The binder covers a largely helical surface on the photolyase/cryptochrome alpha/beta domain of Cryptochrome DASH from Gloeobacter violaceus. Hydrophobic side chains lie among several arginines there, with strand residues completing the site. The binder itself is a helical minibinder of 64 residues.

Target sequence: KTVLVWYRNDLRVHDHEPLTSALHKNARVVALYCFDPRQFGKAPFGFEKTGPFRARFLLESVADLRRSLRQLGSDLLVRRGHPEEVIPALVSELEIAAVHYHGEVTSEELVVERDLQAALAPLNVPVRSFWGTTL

Starting binder sequence: QKFSDIFILDILHVVENDFKWDDEYERGFQKIILKVLEESGNLTEKIKKKIEKIKKRIEEAESQ

Computed backbone of the complex, before any changes:
């Protein structure tokens, strides 16, 4: 069975419970990083110089993550859009059996998680959120 | 080179095909991505041409 691992802010394979949980069950993994336009381009006061440095770090992190996933025999899909729209479309297209992600804490991110879960519920696809325990 | 050519082409495909060209914030993000890719190292001529095409299209969209 194929598990979709939705990568958000913790862009690494090391200590990434959504990934390791799927691998522990010998699931086939499809990883996804989604450029969410709600998170970029919002510079009401013209701070674009700050944006390019953050965007560079992000792009380097995504590239490194893809490289690491390929070394494990997987890959990283990259898309642009709202995750709560992109993920259900991929779930249907690729016949994904489960979606894993690391839970986030801001109100905006929690709304995305809620909307994603609502979109996936009619598809009977279990969603597992993981919370970064540093124990 | 910080990015492989395949990665750069995948990102350029996203910039070209998945963004809303009539939205100021999305065009801002497109510009940031292009700048980062240009600064990443030696680009092939094919990649340079794709970046320039996208830049011109962004400029045209800003003129509307």
């Amino acid at each position: 069975k194929t598990v979709l691992v939705w990568y958000r802010n913790d862009l690494r394979v090391h200590d990434h419970e959504p990934l390791t949980s799927a691998l522990h069950k010998n699931a086939r993994v499809v990883a996804l990083y989604c450029f969410d336009p709600r998170q970029f381009g919002k510079a009401p006061f013209g701070f674009e110089k700050t944006g390019p440095f953050r965007a560079r770090f992000l792009l380097e992190s995504v590239a490194d993550l893809r490289r690491s996933l390929r070394q494990l025999g997987s890959d990283l899909l990259v898309r642009r859009g709202h995750p709560e729209e992109v993920i259900p479309a991929l779930v249907s297209e690729l016949e994904i059996a489960a979606v894993h992600y690391h839970g986030e804490v801001t109100s905006e991110e929690l709304v995305v998680e809620r909307d994603l879960q609502a979109a996936l519920a009619p598809l009977n696809v279990p969603v597992r959120s993981f919370w970064g325990t540093t124990l | 080179q910080k990015f492989s050519d395949i990665f750069i082409l995948d990102i350029l495909h996203v910039v070209e095909n998945d963004f809303k060209w009539d939205d100021e914030y999305e065009r801002g993000f497109q510009k940031i991505i292009l700048k980062v890719l240009e600064e990443s190292g030696n680009l092939t001529e094919k990649i340079k041409k794709k970046i320039e095409k996208i830049k011109k299209r962004i400029e045209e969209a800003e003129s509307q």

All structures and effects described here are a model's predictions, plausible but untested by experiment. Mutations are always in the binder, and each mutant is built on and compared with the running best, initially the starting design.

F29, in the binder's second helix, rests against target F35 and F40. Does F29M help or hurt?

Result: Neither, by prediction, and the running best stays. Methionine keeps target F40 and trades F35 for F47. A flexible hydrophobic chain seems an adequate substitute for the ring in this aromatic patch.

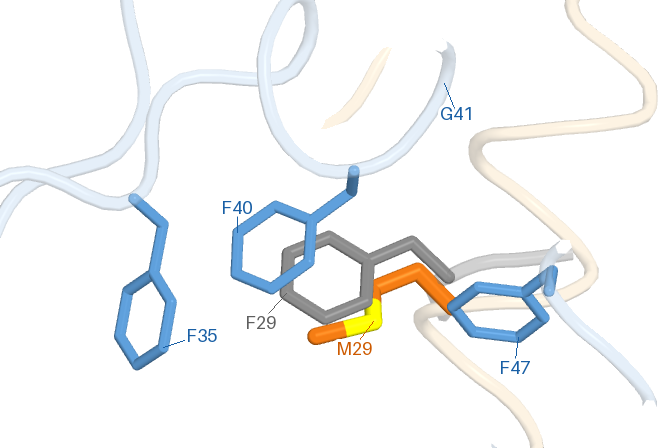
F29M beside target F35, F40, G41 and F47, with the old side chain gray, the new one orange and target residues blue. Throughout, dashed lines are the polar contacts of just the one model drawn; only those that persist from model to model count as bonds in the text.

F3, in the binder's opening loop, lies against target L59, E60 and A63, while E26 in the second helix forms a salt bridge with target R80. Would you say F3K+E26I hurts or helps binding?

Result: It is predicted to hurt badly and is dropped. The model cannot place the binder reliably. Putting a charge on a hydrophobic contact and removing a salt bridge could each be costly, and this mutant cannot separate them.

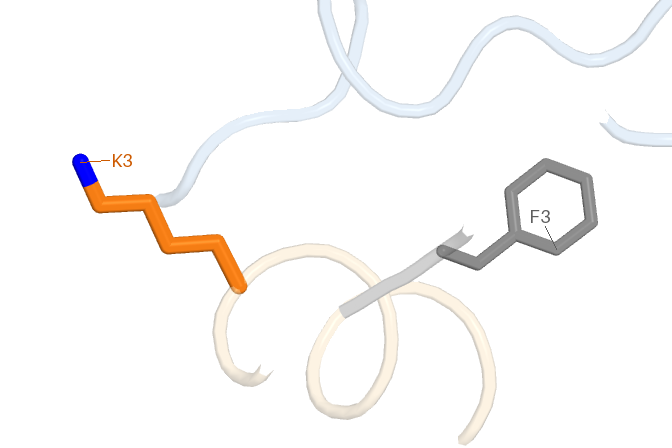
F3K, with the old binder laid onto the new pose and no target residue near enough to draw.

Binder E59 sits in the third helix and has no lasting contact with the target. Could you say whether E59K is a favourable change?

Result: Neutral in the model, so it is not kept. The lysine also stays off the target, which probably explains why reversing the charge matters so little.

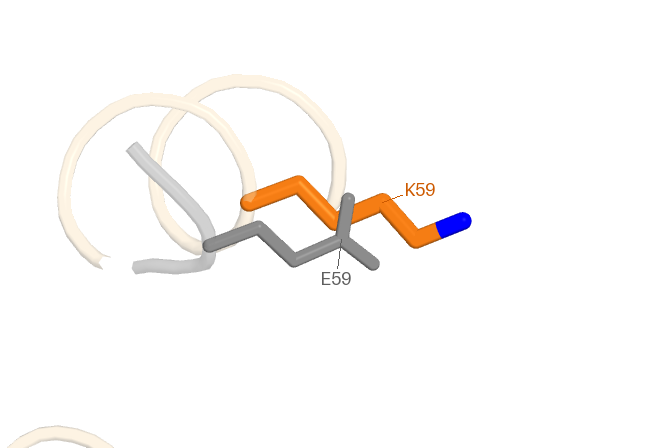
E59K, with no target residue near enough to draw.

V14, in the binder's first helix, only grazes target V78, R79 and R80. What's the likely effect of V14Y?

Result: Likely no real change, and valine stays. The tyrosine leans on target R79, but binder D18 and F19 stop packing against target R80. The larger ring may simply exchange some contacts for others.

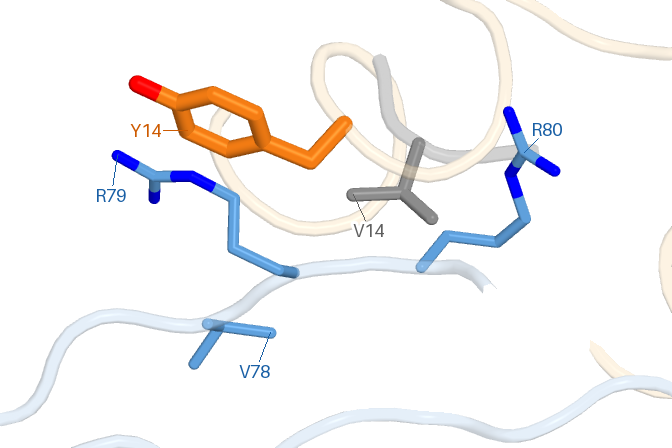
V14Y beside target V78, R79 and R80.

K2, in the binder's opening loop, touches target E60 and pairs with its charge. E39, in the second helix, makes a salt bridge to target R56. Does K2D+E39W help or hurt?

Result: It hurts predicted binding and is discarded. No dependable bound arrangement emerges. Aspartate might be repelled by target E60, or tryptophan might fit poorly near target R56, but neither can be singled out.

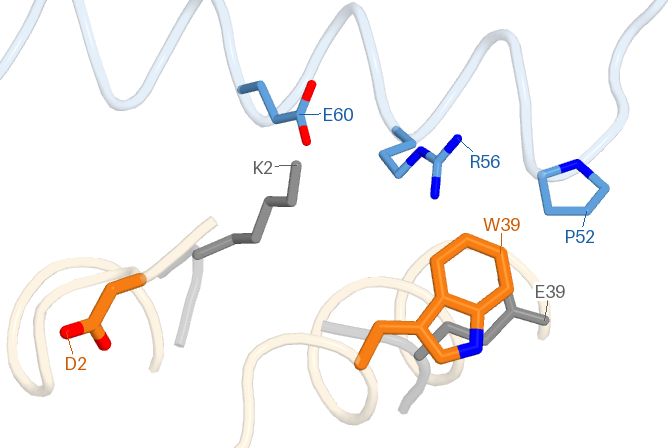
K2D+E39W with target P52, R56 and E60.

Now take binder E39 alone, still paired with target R56. Would you say E39A hurts or helps?

Result: Neither, according to the model, and glutamate stays. Alanine makes no stable contact, so this salt bridge appears dispensable. Its loss alone is therefore an unlikely explanation for K2D+E39W.

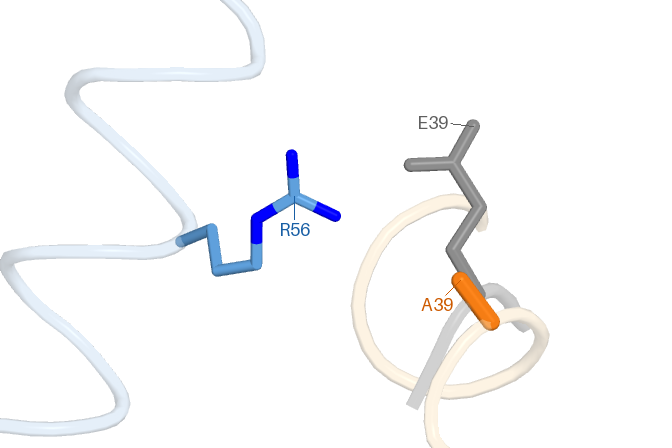
E39A beside target R56.

D18, at the end of the binder's first helix, touches target R80 and shares a backbone hydrogen bond with it. Might I ask whether D18E is a favourable change?

Result: Yes, strongly favourable in the prediction, and it becomes the running best. E18 lies along both target R79 and R80 and hydrogen-bonds to the R80 backbone. Binder K20 now packs against target R80, and binder F19 and E26 against target F40. With the charge unchanged, the extra methylene probably lets the acid reach this strand more comfortably while its neighbours settle in.

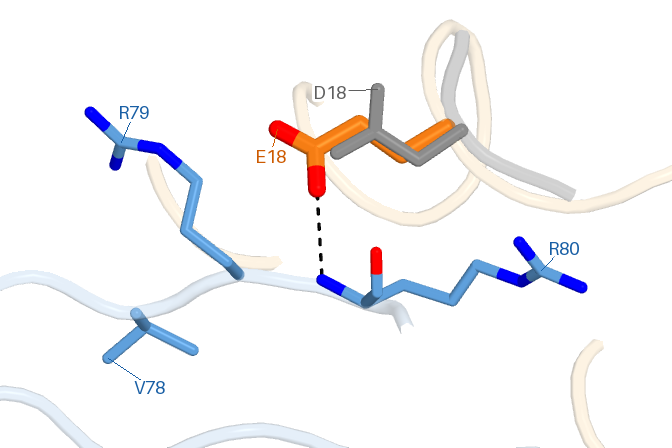
D18E beside target V78, R79 and R80.

I6, in the binder's first helix, brushes target R66 and R70. What's the likely effect of I6E?

Result: Likely no real change in computed binding, so it is not adopted. The glutamate forms a salt bridge with target R70, while binder F7 loses its packing against target R66. These may cancel, and exposed ion pairs often yield little because water competes for both partners.

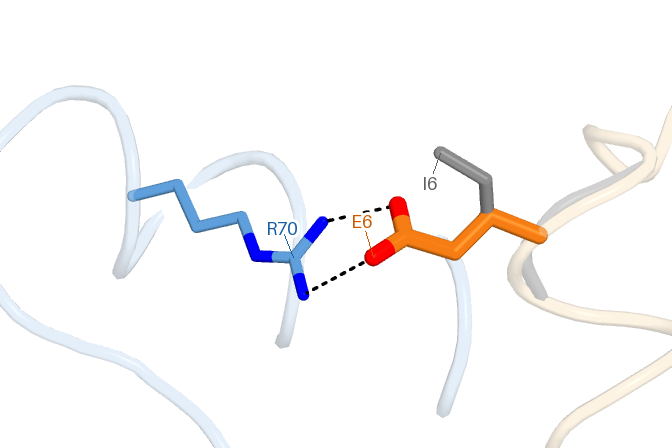
I6E beside target R70.

In the running best, binder K2 only skims target E60 and R67, and binder I6 still brushes target R66 and R70. Does K2R+I6E help or hurt?

Result: Neither is predicted, and the running best stands. E6 again pairs with target R70. R2 forms salt bridges with target E60 and D64 but also approaches the positive target R67, which may offset the attraction.

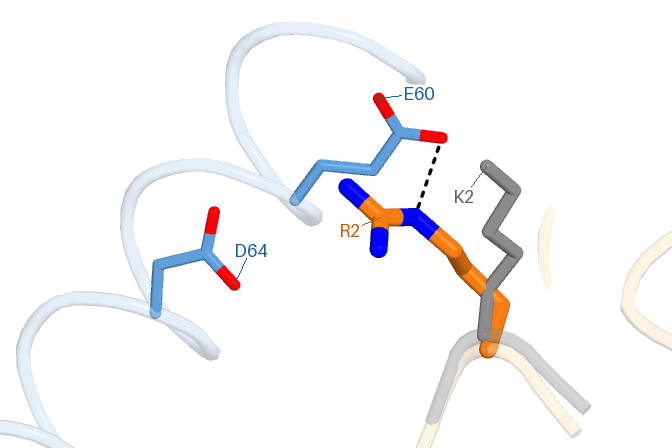
K2R beside target E60 and D64.

Return to binder F3, whose ring covers target L59, E60 and A63. Would you say F3L hurts or helps?

Result: It hurts in the model, so phenylalanine stays. Leucine makes only glancing contact with target L59 and A63, and binder V36 loses target A55. New contacts between binder Q1 and target R67 do not compensate. Hydrophobicity alone seems insufficient here, with the broad ring probably needed to cover the helix surface.

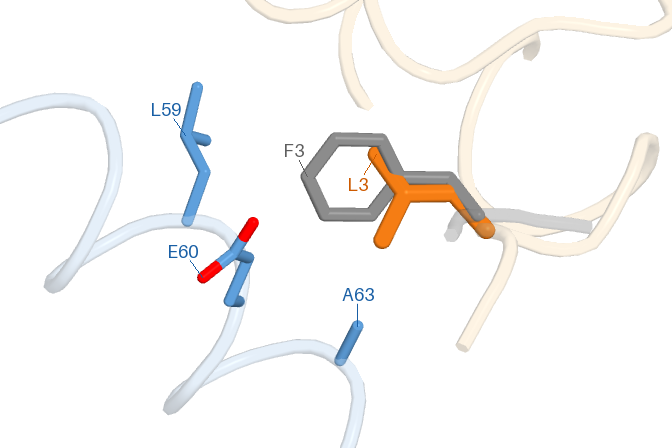
F3L beside target L59, E60 and A63.

Binder D10, in the first helix, forms a salt bridge with target R66, and binder F3 sits on target L59, E60 and A63. Could you tell me whether F3K+D10Q is favourable?

Result: No, it is predicted to be highly unfavourable and is rejected. The binder's position becomes uncertain. Both mutants containing F3K fare very poorly, and even F3L hurts, so losing the ring is a reasonable suspect. F3K is not tested alone, however, and neutralising D10 may contribute.

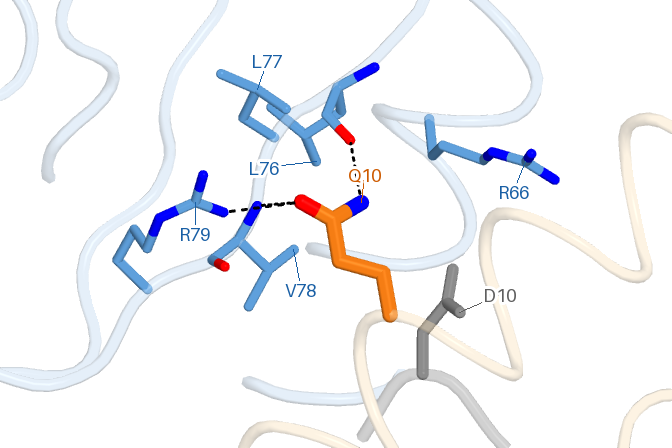
D10Q with target R66, L76, L77, V78 and R79.

Neither binder H13, in the first helix, nor binder T44, in a loop, holds a contact with the target. What's the likely effect of H13R+T44S?

Result: Likely a slight gain in predicted binding, and both mutations join the running best. R13 hydrogen-bonds to the backbone of target V78, though it comes near the like charge of target R79. S44 stays off the target. The hydrogen bond is a plausible benefit, but the credit cannot be divided between the mutations.

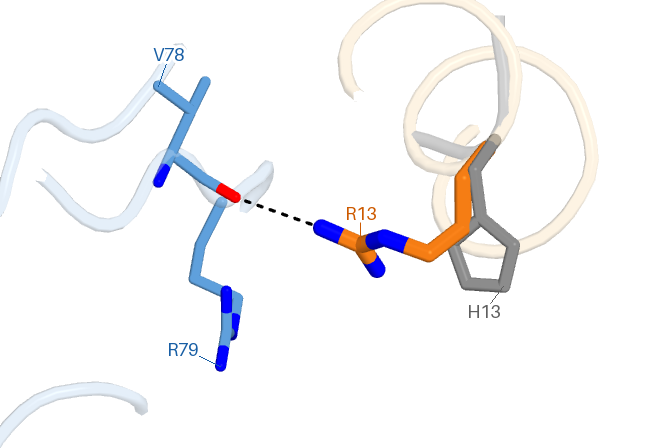
H13R beside target V78 and R79.

Q1, at the binder's tip, lightly touches target E60, and I33 in the second helix just reaches target L59. Does Q1R+I33W help or hurt?

Result: Neither, as computed, and the pair is left behind. R1 finds no lasting partner. W33 spreads across target F35, F40 and L59, but binder F29 loses target F35, and binder V14 and K20 no longer pack against target R80. The tryptophan seems to fit at the expense of existing contacts.

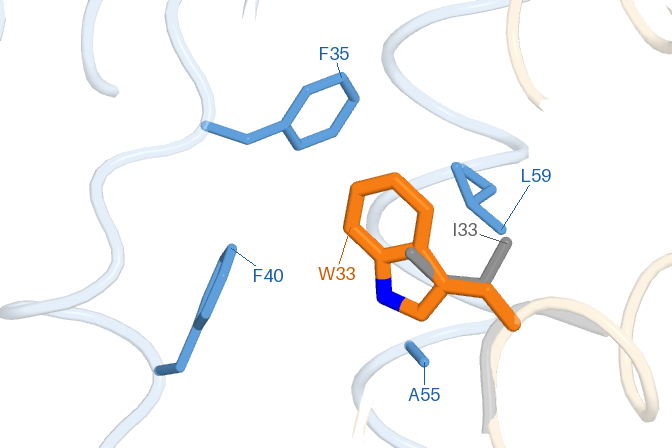
I33W among target F35, F40, A55 and L59.

Binder D10 lies against target R66 in a salt bridge. Binder E18 runs along target R79 and R80, hydrogen-bonding to the R80 backbone. Would you say D10E+E18D hurts or helps?

Result: It hurts predicted binding greatly, and the running best is unchanged. E10 leaves target R66 for V78 and a salt bridge with R79. D18 keeps the backbone hydrogen bond but no longer packs against target R79. Undoing D18E probably explains much of the loss, while the share of D10E is unknown. Both charges are preserved, which points to side-chain length.

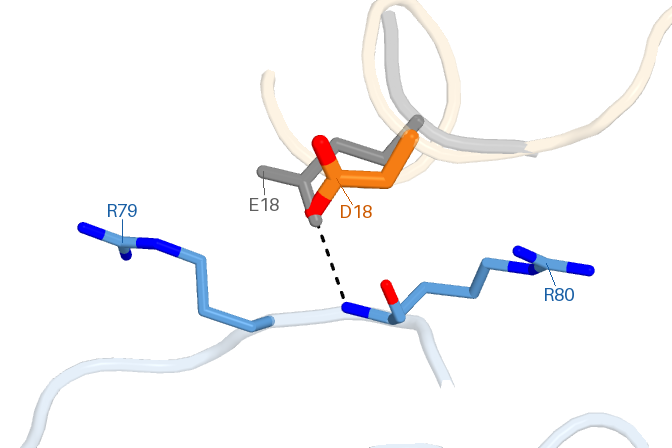
E18D beside target R79 and R80.

L37, in the binder's second helix, makes no consistent contact with the target. May I ask whether L37F is a favourable change?

Result: Yes, slightly favourable in the model, and it enters the running best. F37 does not engage the target either, although binder I11 shifts from target F35 to V78. The contacts do not explain the gain, which might come from packing within the binder.

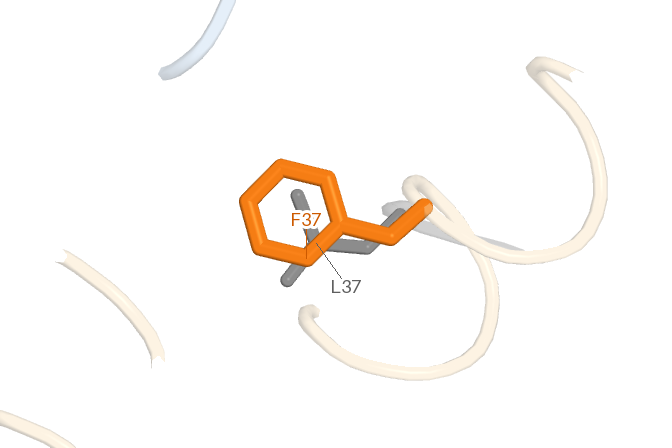
L37F, with no target residue near enough to draw.

Binder K2 now rests on target E60 and shares a backbone hydrogen bond with target R67. I32, in the second helix, grazes target P52 and A55. What's the likely effect of K2R+I32A?

Result: Likely no real change, and neither mutation is kept. R2 forms a salt bridge with target E60 but nears the positive target R56. A32 only skims target F47, G51, P52 and A55. The charge effects may balance, and the isoleucine probably has little contact to lose.

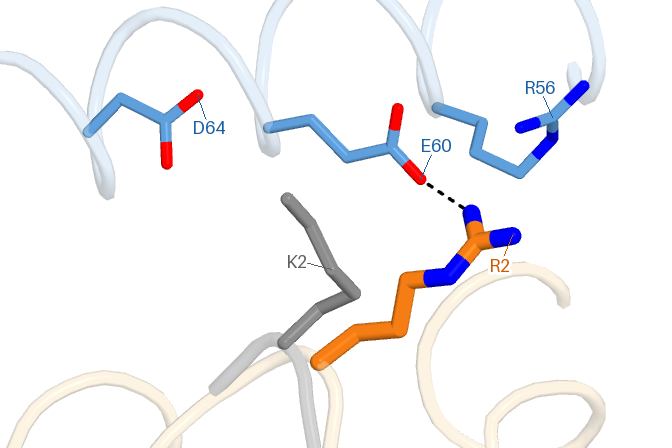
K2R with target R56, E60 and D64.

The best design overall carries H13R+D18E+L37F+T44S. It is predicted to bind far better than the start, with a confidently modelled interface, and D18E supplies the largest step.

Final binder sequence: QKFSDIFILDILRVVENEFKWDDEYERGFQKIILKVFEESGNLSEKIKKKIEKIKKRIEEAESQ

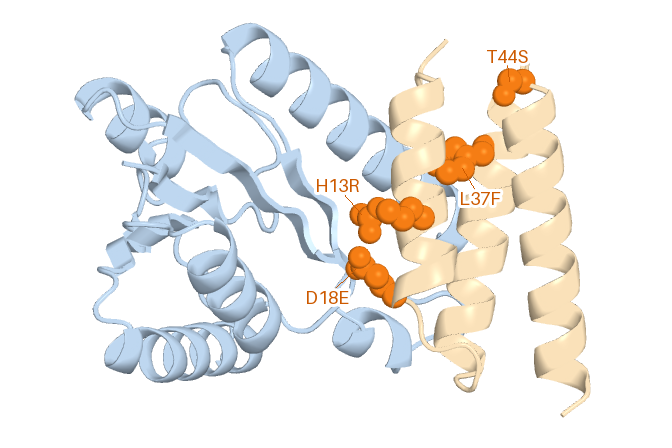
The whole final complex, with the target pale blue, the binder pale orange and side chains that differ from the start as orange spheres.

The predictions favour a binder that covers this target's helices with hydrophobic side chains. Binder F3 lies over target L59 and A63, where phenylalanine does better than leucine, and binder F7 covers target V62, A63 and R66. Binder F19, Y25 and F29 gather around target F40, with methionine tolerated at position 29, while binder I33 and V36 meet target L59.

They also favour acids of suitable length at the target's arginines, above all glutamate at binder position 18, against target R79 and R80. Binder D10 and E26 pair with target R66 and R80 respectively, though neither is tested alone. H13R+T44S and L37F offer smaller predicted gains.

The changes to avoid are shrinking or charging binder F3, shortening binder E18 and combining K2D with E39W. Extra salt bridges from binder positions 2 and 6, or larger rings at 14 and 33, bring no predicted benefit in the mutants tried.